Designing a nanobody against a bacterial nucleotidyltransferase domain

The target was all or part of a bacterial nucleotidyltransferase domain-containing protein: MDDTYIYSLAEEIKRKFNPEKIILFGSYAYGTPGEDSDIDLLVIMDTDLSVKEQAFLIRRELNSSIPIDILVKTPGEIEERFKLGDFFIKKIIEKGIVL

The starting binder was a nanobody: EVQLVESGGGVVQPGGSLRLSCAASGSTYDINFMAWYRQAPGKQRELVALIFLTTLIISADSVKGRFTISRVNAKDTVYLQMNSLRPEDTALYYCYMTGQHGLSQSDYWGQGTLVTVSS

Modelled complex:
């Protein structure tokens, strides 16, 4: 699957959920994806739901032949985790691919 | 090959101000993450402030309210406005950026610009 497919997933999320940003991370962004690799997406958005519930709704609306892992964080959570030195969040912001 | 060129460092009295700038040259990459780090003699390099895209701005607690990071949307240039400078702000200040092209990512460091806040 090429870059066009990943960008098309991001466009569907943008259209349906209007997030602030979508960032690709994991093997499709930093590594060499294998046949069983997930597409890992960080979706930065405000939400009235828990972030886990919001991630479930986003995943449900996508129709993908490749497994997708959705992580939702609010803008405030991103700032907080970065200040706490959360290496996982810092790597995504510094090294991820903005979609 | 992207090169980062920093400028604006110098010697100032406590309470003074400086404006650092850093420009990326030599690439058509999309620069999405820009930051300033600093390193004082004998200390570890630490984050001062960052800007992700145009809207997510994070500053270290030690500079909050005194330093402002900004970028020029039409250029790959980042600024650090430093106000109310203190002797503890004395350090070598480094520009850092990441750029992307498609799904490829690279990062870049500047050589540093020295800021000295006189005793």
């Amino acid at each position: 699957m090429d870059d066009t497919y990943i960008y098309s997933l991001a466009e569907e999320i943008k259209r349906k959920f209007n997030p602030e940003k979508i960032i690709l991370f994991g093997s499709y962004a930093y590594g060499t994806p294998g046949e069983d690799s997930d597409i890992d997406l960080l979706v930065i958005m405000d939400t009235d739901l828990s972030v886990k519930e919001q991630a479930f709704l986003i995943r449900r609306e996508l129709n993908s032949s490749i497994p997708i892992d959705i992580l939702v964080k609010t803008p405030g959570e991103i700032e907080e985790r970065f200040k706490l030195g959360d290496f996982f969040i810092k790597k995504i912001i510094e090294k991820g691919i903005v979609l | 090959e992207v090169q980062l060129v920093e400028s604006g460092g110098g010697v100032v009295q406590p309470g003074g101000s400086l404006r650092l700038s850093c420009a990326a040259s030599g690439s058509t990459y999309d620069i999405n993450f820009m930051a300033w780090y600093r390193q004082a003699p004998g200390k570890q390099r630490e984050l001062v402030a960052l800007i992700f895209l145009t809207t997510l701005i994070i500053s270290a607690d030690s500079v909050k309210g005194r330093f402002t990071i900004s970028r020029v949307n039409a250029k790959d240039t980042v600024y650090l406005q430093m106000n109310s400078l203190r002797p503890e702000d004395t350090a070598l200040y480094y520009c850092y950026m990441t750029g992307q092209h498609g799904l490829s990512q690279s990062d870049y460091w500047g050589q540093g610009t020295l800021v000295t806040v006189s005793s």

The site combined the target's N-terminal helix (Asp3, Tyr7), a strand (Lys21 to Leu24), helices bearing Phe82, Ile93 and Lys95, and the C-terminal tail (Ile97 to Leu99). The binder's CDR1 met Ile93, Glu94 and Val98, its CDR2 reached from the strand to Phe82, and its CDR3 lay against the tail and N-terminal helix. Residues are numbered sequentially along each chain, not by an antibody scheme.

All structures and outcomes here are computed predictions, unverified by experiment. Each design was made by editing the best one so far, the incumbent, and was compared with it.

1. The Phe33Leu + Phe52Asn + Leu56Met + Ile58Leu substitutions greatly reduced predicted affinity. No reliable binding pose emerged, and the starting design remained the incumbent. The binder's Phe33 (CDR1) and Phe52 (CDR2) had both rested on target Ile93, with Phe52 also covering Ile23 and Val98. A small, polar asparagine plausibly suited that hydrophobic patch poorly, although any of the edits could have contributed.

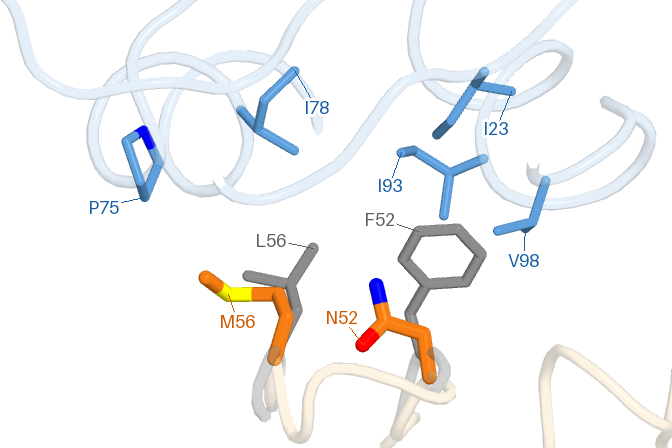
Phe52Asn + Leu56Met, overlaid on the earlier pose near target Ile23, Ile78 and Ile93, with old side chains gray, new ones orange and target residues blue. These views use one predicted model apiece and draw its polar contacts as dashes; the description keeps to bonds found in a majority of the models.

2. With Leu50Thr + Leu56Ile + Tyr96Pro + Leu103Ala, the binder was predicted to bind far less tightly. Its position became uncertain. Binder Leu50 had contacted target Phe82, Tyr96 had hydrogen-bonded to target Lys95, and Leu103 had lain against target Asp3, Tyr7 and Leu24. Threonine and alanine offered less nonpolar surface, while proline could not make that hydrogen bond and may have distorted the strand entering CDR3.

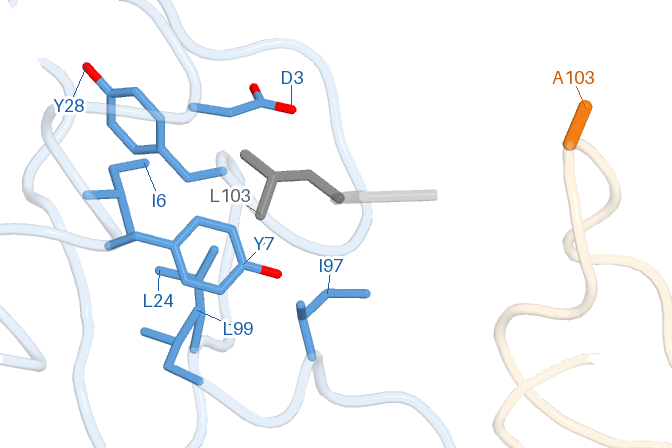
Leu103Ala, overlaid on the earlier pose near target Asp3, Tyr7 and Leu24.

3. The Asn32Asp + Ser59Arg + Gly102Glu variant's predicted engagement with the target faded sharply. The model could not place it with confidence. Binder Asn32 had touched target Val98, Ser59 had grazed target Lys83, and the backbone of Gly102 had hydrogen-bonded to target Tyr7. Each edit added a charge, and arginine near Lys83 or glutamate near target Asp3 could have been repelled.

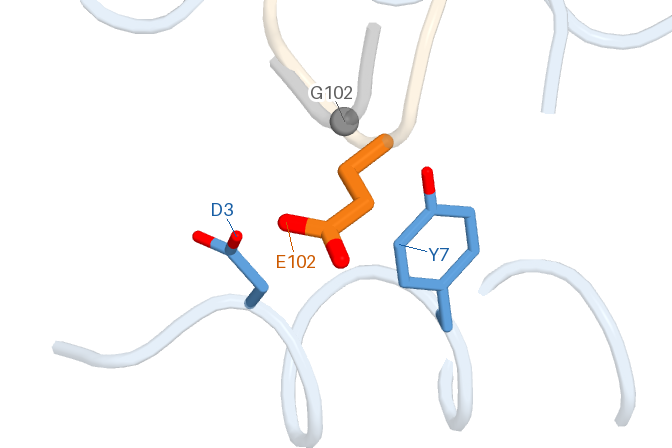
Gly102Glu beside target Asp3 and Tyr7.

4. As a result of Phe52Asn + Ile58Leu, predicted affinity decreased steeply. This pair from design 1 was thus enough to leave no dependable pose. Binder Ile58 had lain against target Glu79, Phe82 and Lys83, and leucine kept its size while changing its branching. Losing the ring at binder position 52 was the more drastic change and the likelier cause, though neither edit was tested alone.

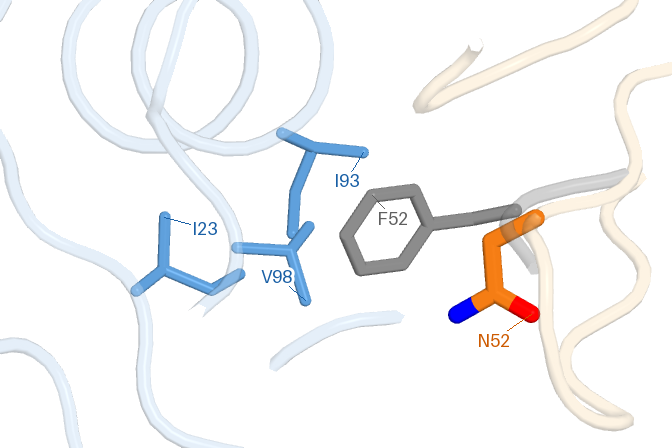
Phe52Asn, overlaid on the earlier pose near target Ile23, Ile93 and Val98.

5. The Gln100Arg + Gly102Asn substitutions greatly reduced predicted affinity. No clear binding mode remained. In CDR3, Gln100 had lain along target Ile97 and Val98 and hydrogen-bonded to the Val98 backbone. Arginine is longer and its charged tip cannot accept a hydrogen bond, while replacing the binder's glycine may have restricted the loop's approach to target Tyr7.

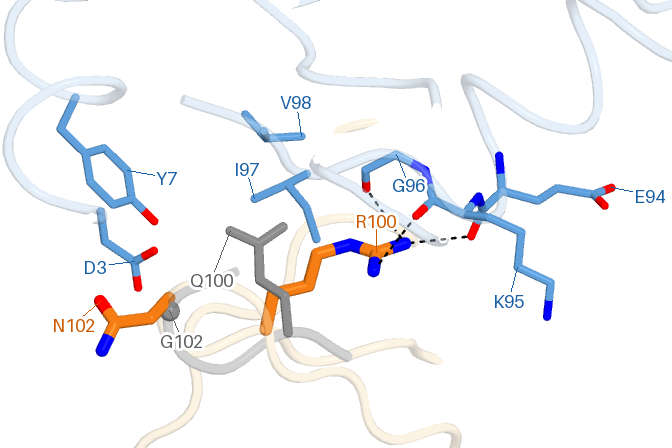
Gln100Arg + Gly102Asn near target Tyr7, Ile97 and Val98.

6. With Asn32Arg + Ile58Gly + Tyr96His + Thr98Glu, the binder was expected to bind much less tightly. Its pose was unresolved. Glycine removed the side chain that had met target Glu79, Phe82 and Lys83. Binder Thr98 had hydrogen-bonded to the backbone of target Glu94, so glutamate there risked pairing like charges. Either change could have mattered, as could the other edits.

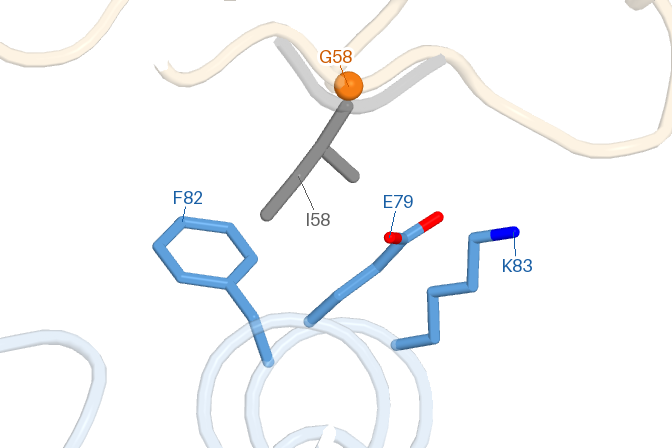
Ile58Gly, overlaid on the earlier pose near target Glu79, Phe82 and Lys83.

7. The Asn32Ser + Leu103Gly variant's modelled engagement weakened severely. No trustworthy complex formed. Serine shortened the binder's reach toward target Val98, and glycine stripped away the side chain covering target Tyr7 and Leu24. Together with design 2, this suggested, without proving, that binder position 103 needed bulk.

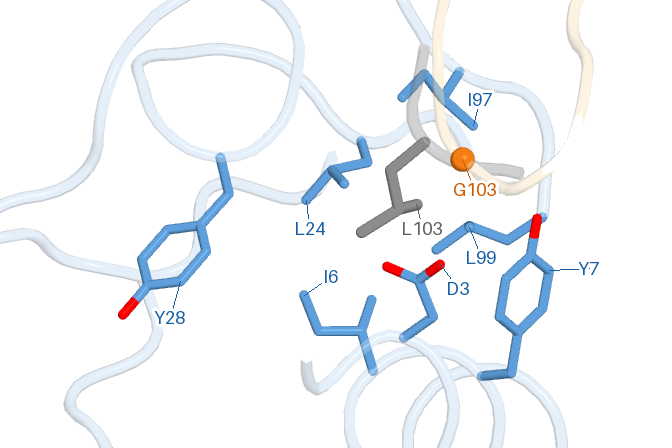
Leu103Gly near target Ile6, Tyr7 and Leu24.

8. As a result of Tyr96Gly + Gly102Asp + Asp107Met, computed affinity fell substantially. The binder's placement was unreliable. Its Tyr96 and Asp107 had held target Lys95 through a hydrogen bond and a salt bridge, which neither new side chain could reproduce. Aspartate at binder position 102 also brought negative charge toward target Asp3, offering another possible explanation.

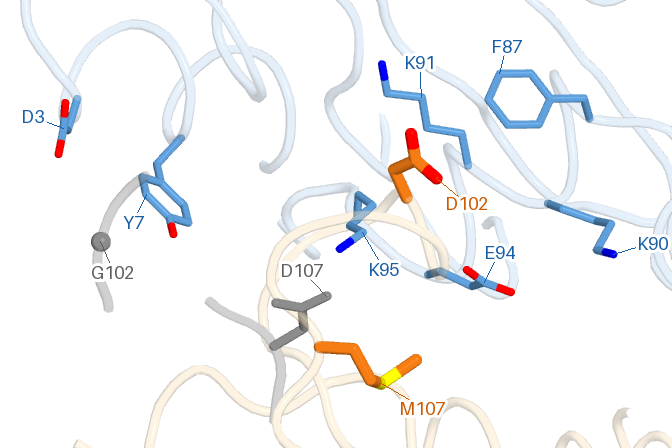
Gly102Asp + Asp107Met, overlaid on the earlier pose near target Asp3, Tyr7 and Lys95.

9. The Leu50Arg + Gln100Leu substitutions sharply reduced predicted affinity. The model settled on no convincing pose. Arginine put a charge where the binder's leucine had met target Phe82, close to the positive Lys83. Leucine at binder position 100 lacked the amide needed to bond with the target's Val98 backbone. Both changes were plausibly costly.

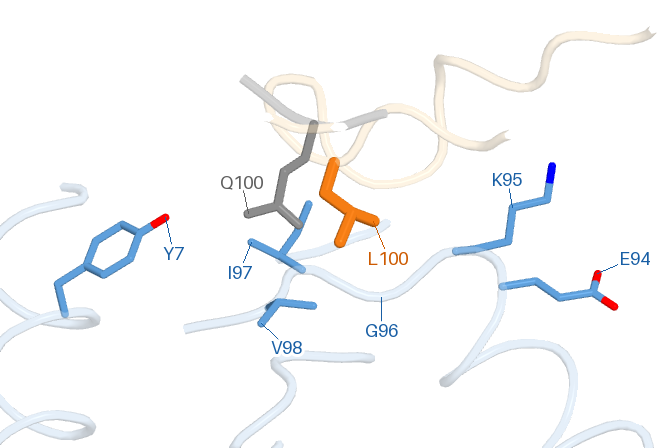
Gln100Leu, overlaid on the earlier pose near target Ile97 and Val98.

10. With Asn32Ile + Gln100Met, the binder was predicted to bind far more weakly. Its orientation was left in doubt, and the starting design was still the incumbent. Both edits replaced an amide beside target Val98 with a nonpolar group. Methionine roughly matches glutamine in length, hinting that hydrogen bonding mattered at binder position 100, although the isoleucine might equally have been responsible.

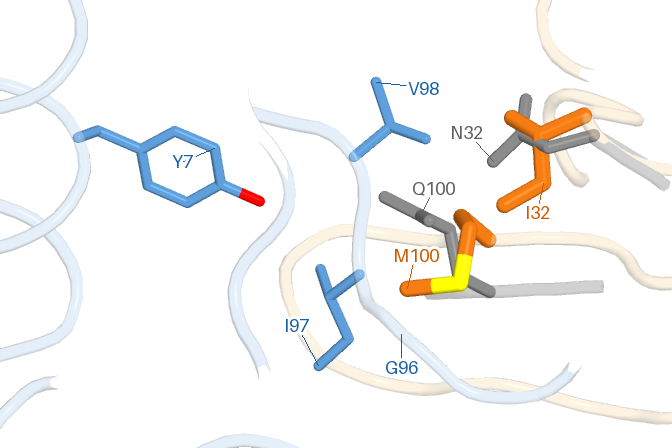
Asn32Ile + Gln100Met near target Ile97 and Val98.

11. The Phe52Trp + Gln105Leu variant's predicted engagement intensified. It became the incumbent. Binder Trp52 kept target Ile23 and Ile93, exchanged Val98 for Ile44, and hydrogen-bonded to the Ile93 backbone, as an indole NH can and a phenyl ring cannot. Binder Leu105 met target Lys95 and Ile97 as glutamine had, but with a more hydrophobic surface. Either edit could have supplied the gain, which came although binder Leu103 lost contact with target Leu24.

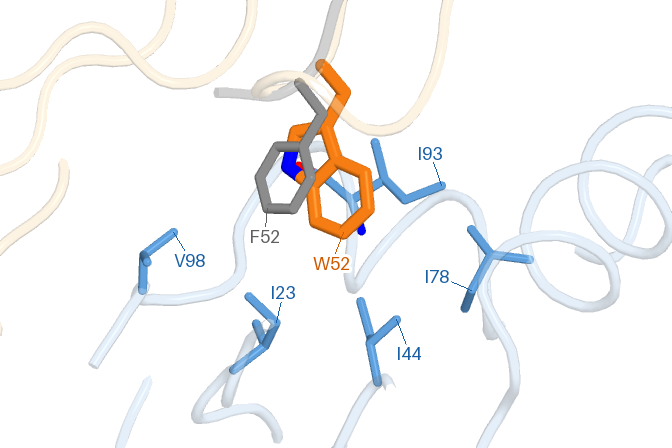
Phe52Trp among target Ile23, Ile44, Ile93 and Val98.

12. As a result of Asp30Arg + Phe33Leu + Leu103Phe, predicted affinity increased. This design became the incumbent. Binder Phe103 kept leucine's contacts with target Asp3, Ile6 and Tyr7 and added Leu24, Ile97 and Leu99, apparently filling the hollow between helix and tail. In CDR1, Arg30 reached target Val98 despite the like charge of target Lys21, while Leu33 kept target Ile93 but released Glu94.

Elsewhere, binder Thr55 gained target Ile44 and Pro75, binder Asn32 left target Val98, and both polar links to target Lys95 disappeared. Those links were evidently dispensable in this setting.

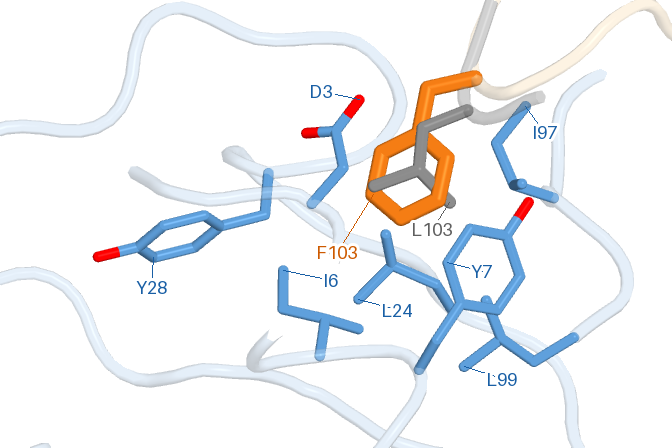
Leu103Phe among target Ile6, Tyr7, Leu24, Ile97 and Leu99.

13. The Leu33Glu + Thr54Tyr + Leu105Val substitutions greatly reduced predicted affinity. No credible pose survived, and design 12 stood. Glutamate placed a charge by the target's hydrophobic Ile93 and acidic Glu94, and valine shortened the side chain lying on target Lys95 and Ile97. Tyrosine added bulk where binder Thr54 had only brushed target Lys21. Any of these might have unsettled the fit.

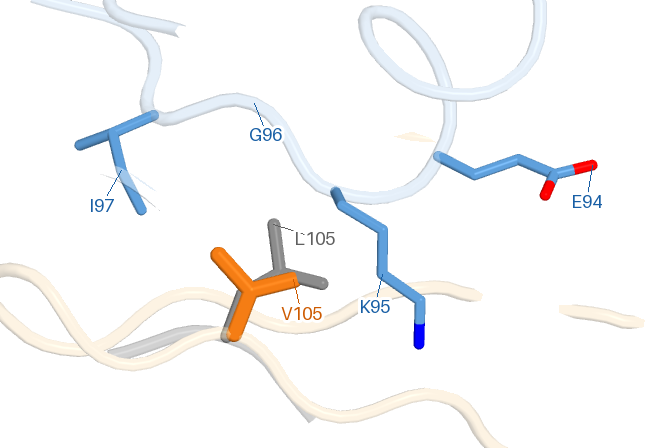
Leu105Val beside target Lys95 and Ile97.

14. With Leu33Gln + Leu50Phe + Leu53Trp + Ser104Ala, the binder was predicted to bind less tightly. It retained a pose but was not carried forward. Binder Gln33 lost target Ile93 and only skimmed Glu94, and Ala104 lost serine's faint contact with target Ile97. In CDR2, Phe50 still met target Phe82, while Trp53 kept target Lys21 but lost Val98.

Binder Trp52 and Thr55 gained target Lys21 and Glu20, respectively, while binder Leu47, Thr55 and Ile58 lost target Phe82, Ile44 and Glu79. The larger rings may have shifted CDR2, trading mostly hydrophobic contacts for more exposed ones.

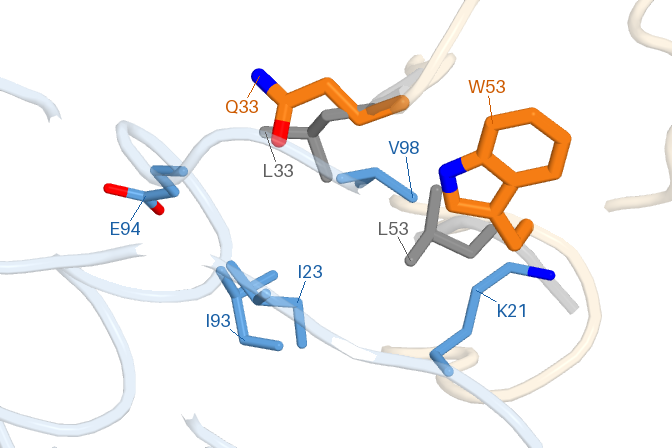
Leu33Gln + Leu53Trp near target Lys21, Ile93, Glu94 and Val98.

15. The Gln100Leu + Leu105Trp variant's computed engagement faded drastically. It could not be positioned reliably. The binder again gave up the amide that bonded to the target's Val98 backbone, and tryptophan may have been too large for leucine's place against target Lys95 and Ile97.

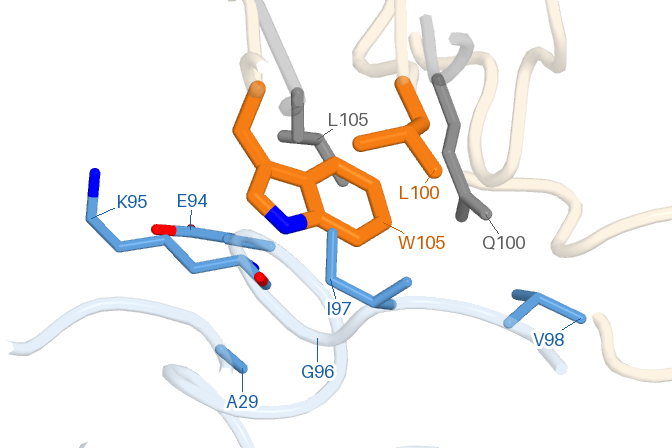
Gln100Leu + Leu105Trp, overlaid on the earlier pose near target Lys95, Ile97 and Val98.

16. As a result of Gln100Pro + Leu105Tyr, predicted affinity dropped steeply. The complex was poorly defined, and design 12 remained the incumbent. Proline removed the same amide and constrained CDR3, while tyrosine put another large ring by target Lys95 and Ile97. Their separate effects could not be distinguished.

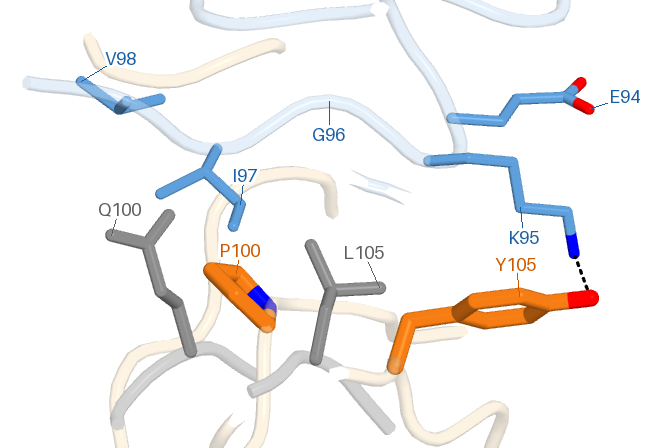
Gln100Pro + Leu105Tyr near target Lys95, Ile97 and Val98.

17. The Thr28Ile + Leu56Ile + Thr98Ile + Gly99Thr substitutions enhanced predicted affinity. This design became the incumbent. Binder position 56 moved from target Glu79 and Phe82 to the nonpolar Ile44, Pro75 and Ile78, and binder Ile98 pressed on target Glu94, which threonine had by then scarcely reached. Binder positions 28 and 99 made no lasting target contact before or after, so contacts did not explain any part they played.

Binder Trp52 gained target Ile78 and Ile92 but lost its hydrogen bond, Leu53 exchanged target Val98 for Ile23, and Leu33 left target Ile93. Better hydrophobic burial of CDR2 plausibly outweighed these losses. Leu56Ile had also appeared in design 2, just as Phe33Leu had in design 1, so a poorly predicted combination did not rule out each of its edits.

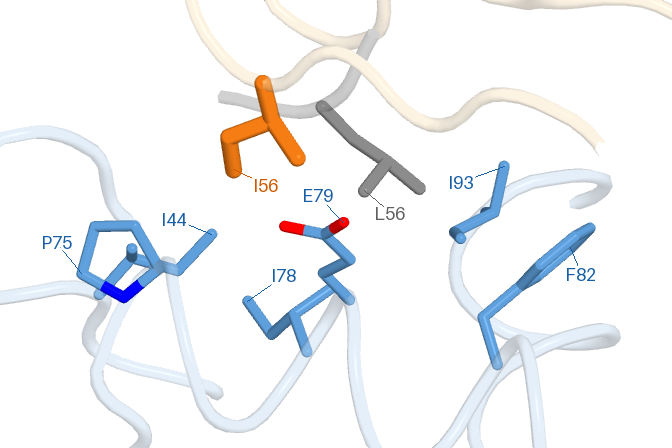
Leu56Ile near target Ile44, Pro75, Ile78 and Phe82.

Design 17 was the best overall, with a confidently modelled interface and far stronger predicted binding than the start. It combined the edits of designs 11, 12 and 17: EVQLVESGGGVVQPGGSLRLSCAASGSIYRINLMAWYRQAPGKQRELVALIWLTTIIISADSVKGRFTISRVNAKDTVYLQMNSLRPEDTALYYCYMITQHGFSLSDYWGQGTLVTVSS

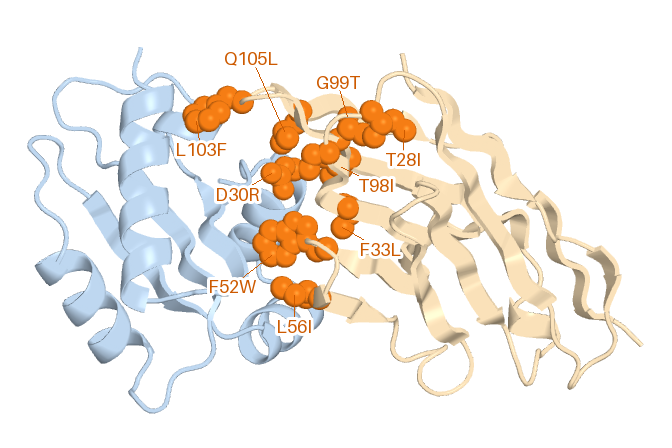
The final complex, with the target pale blue, the binder pale orange and side chains that differ from the start shown as orange spheres.

The predictions favored filling two hydrophobic regions of this target. Its Ile23, Ile44, Ile78, Ile92 and Ile93 suited a large aromatic residue at binder position 52, flanked by aliphatic Leu53 and Ile56. Its Ile6, Tyr7, Leu24, Ile97 and Leu99 suited phenylalanine at binder position 103. Between these regions, the target's tail favored binder Gln100, bonded to the Val98 backbone, and a medium-sized nonpolar residue at binder position 105. Binder Leu47, Leu50 and Ile58 covered target Phe82, while the binder's Ser59 backbone and Asp61 made polar links to target Lys83.

The predictions disfavored small side chains at binder positions 52, 58 and 103, polar ones at 33, large rings at 53 and 105, and any tested replacement of Gln100 or Gly102. Because edits always came in groups, these preferences remained inferences. Overall, the models favored close-fitting hydrophobic side chains with the hydrogen bond to the target's tail preserved.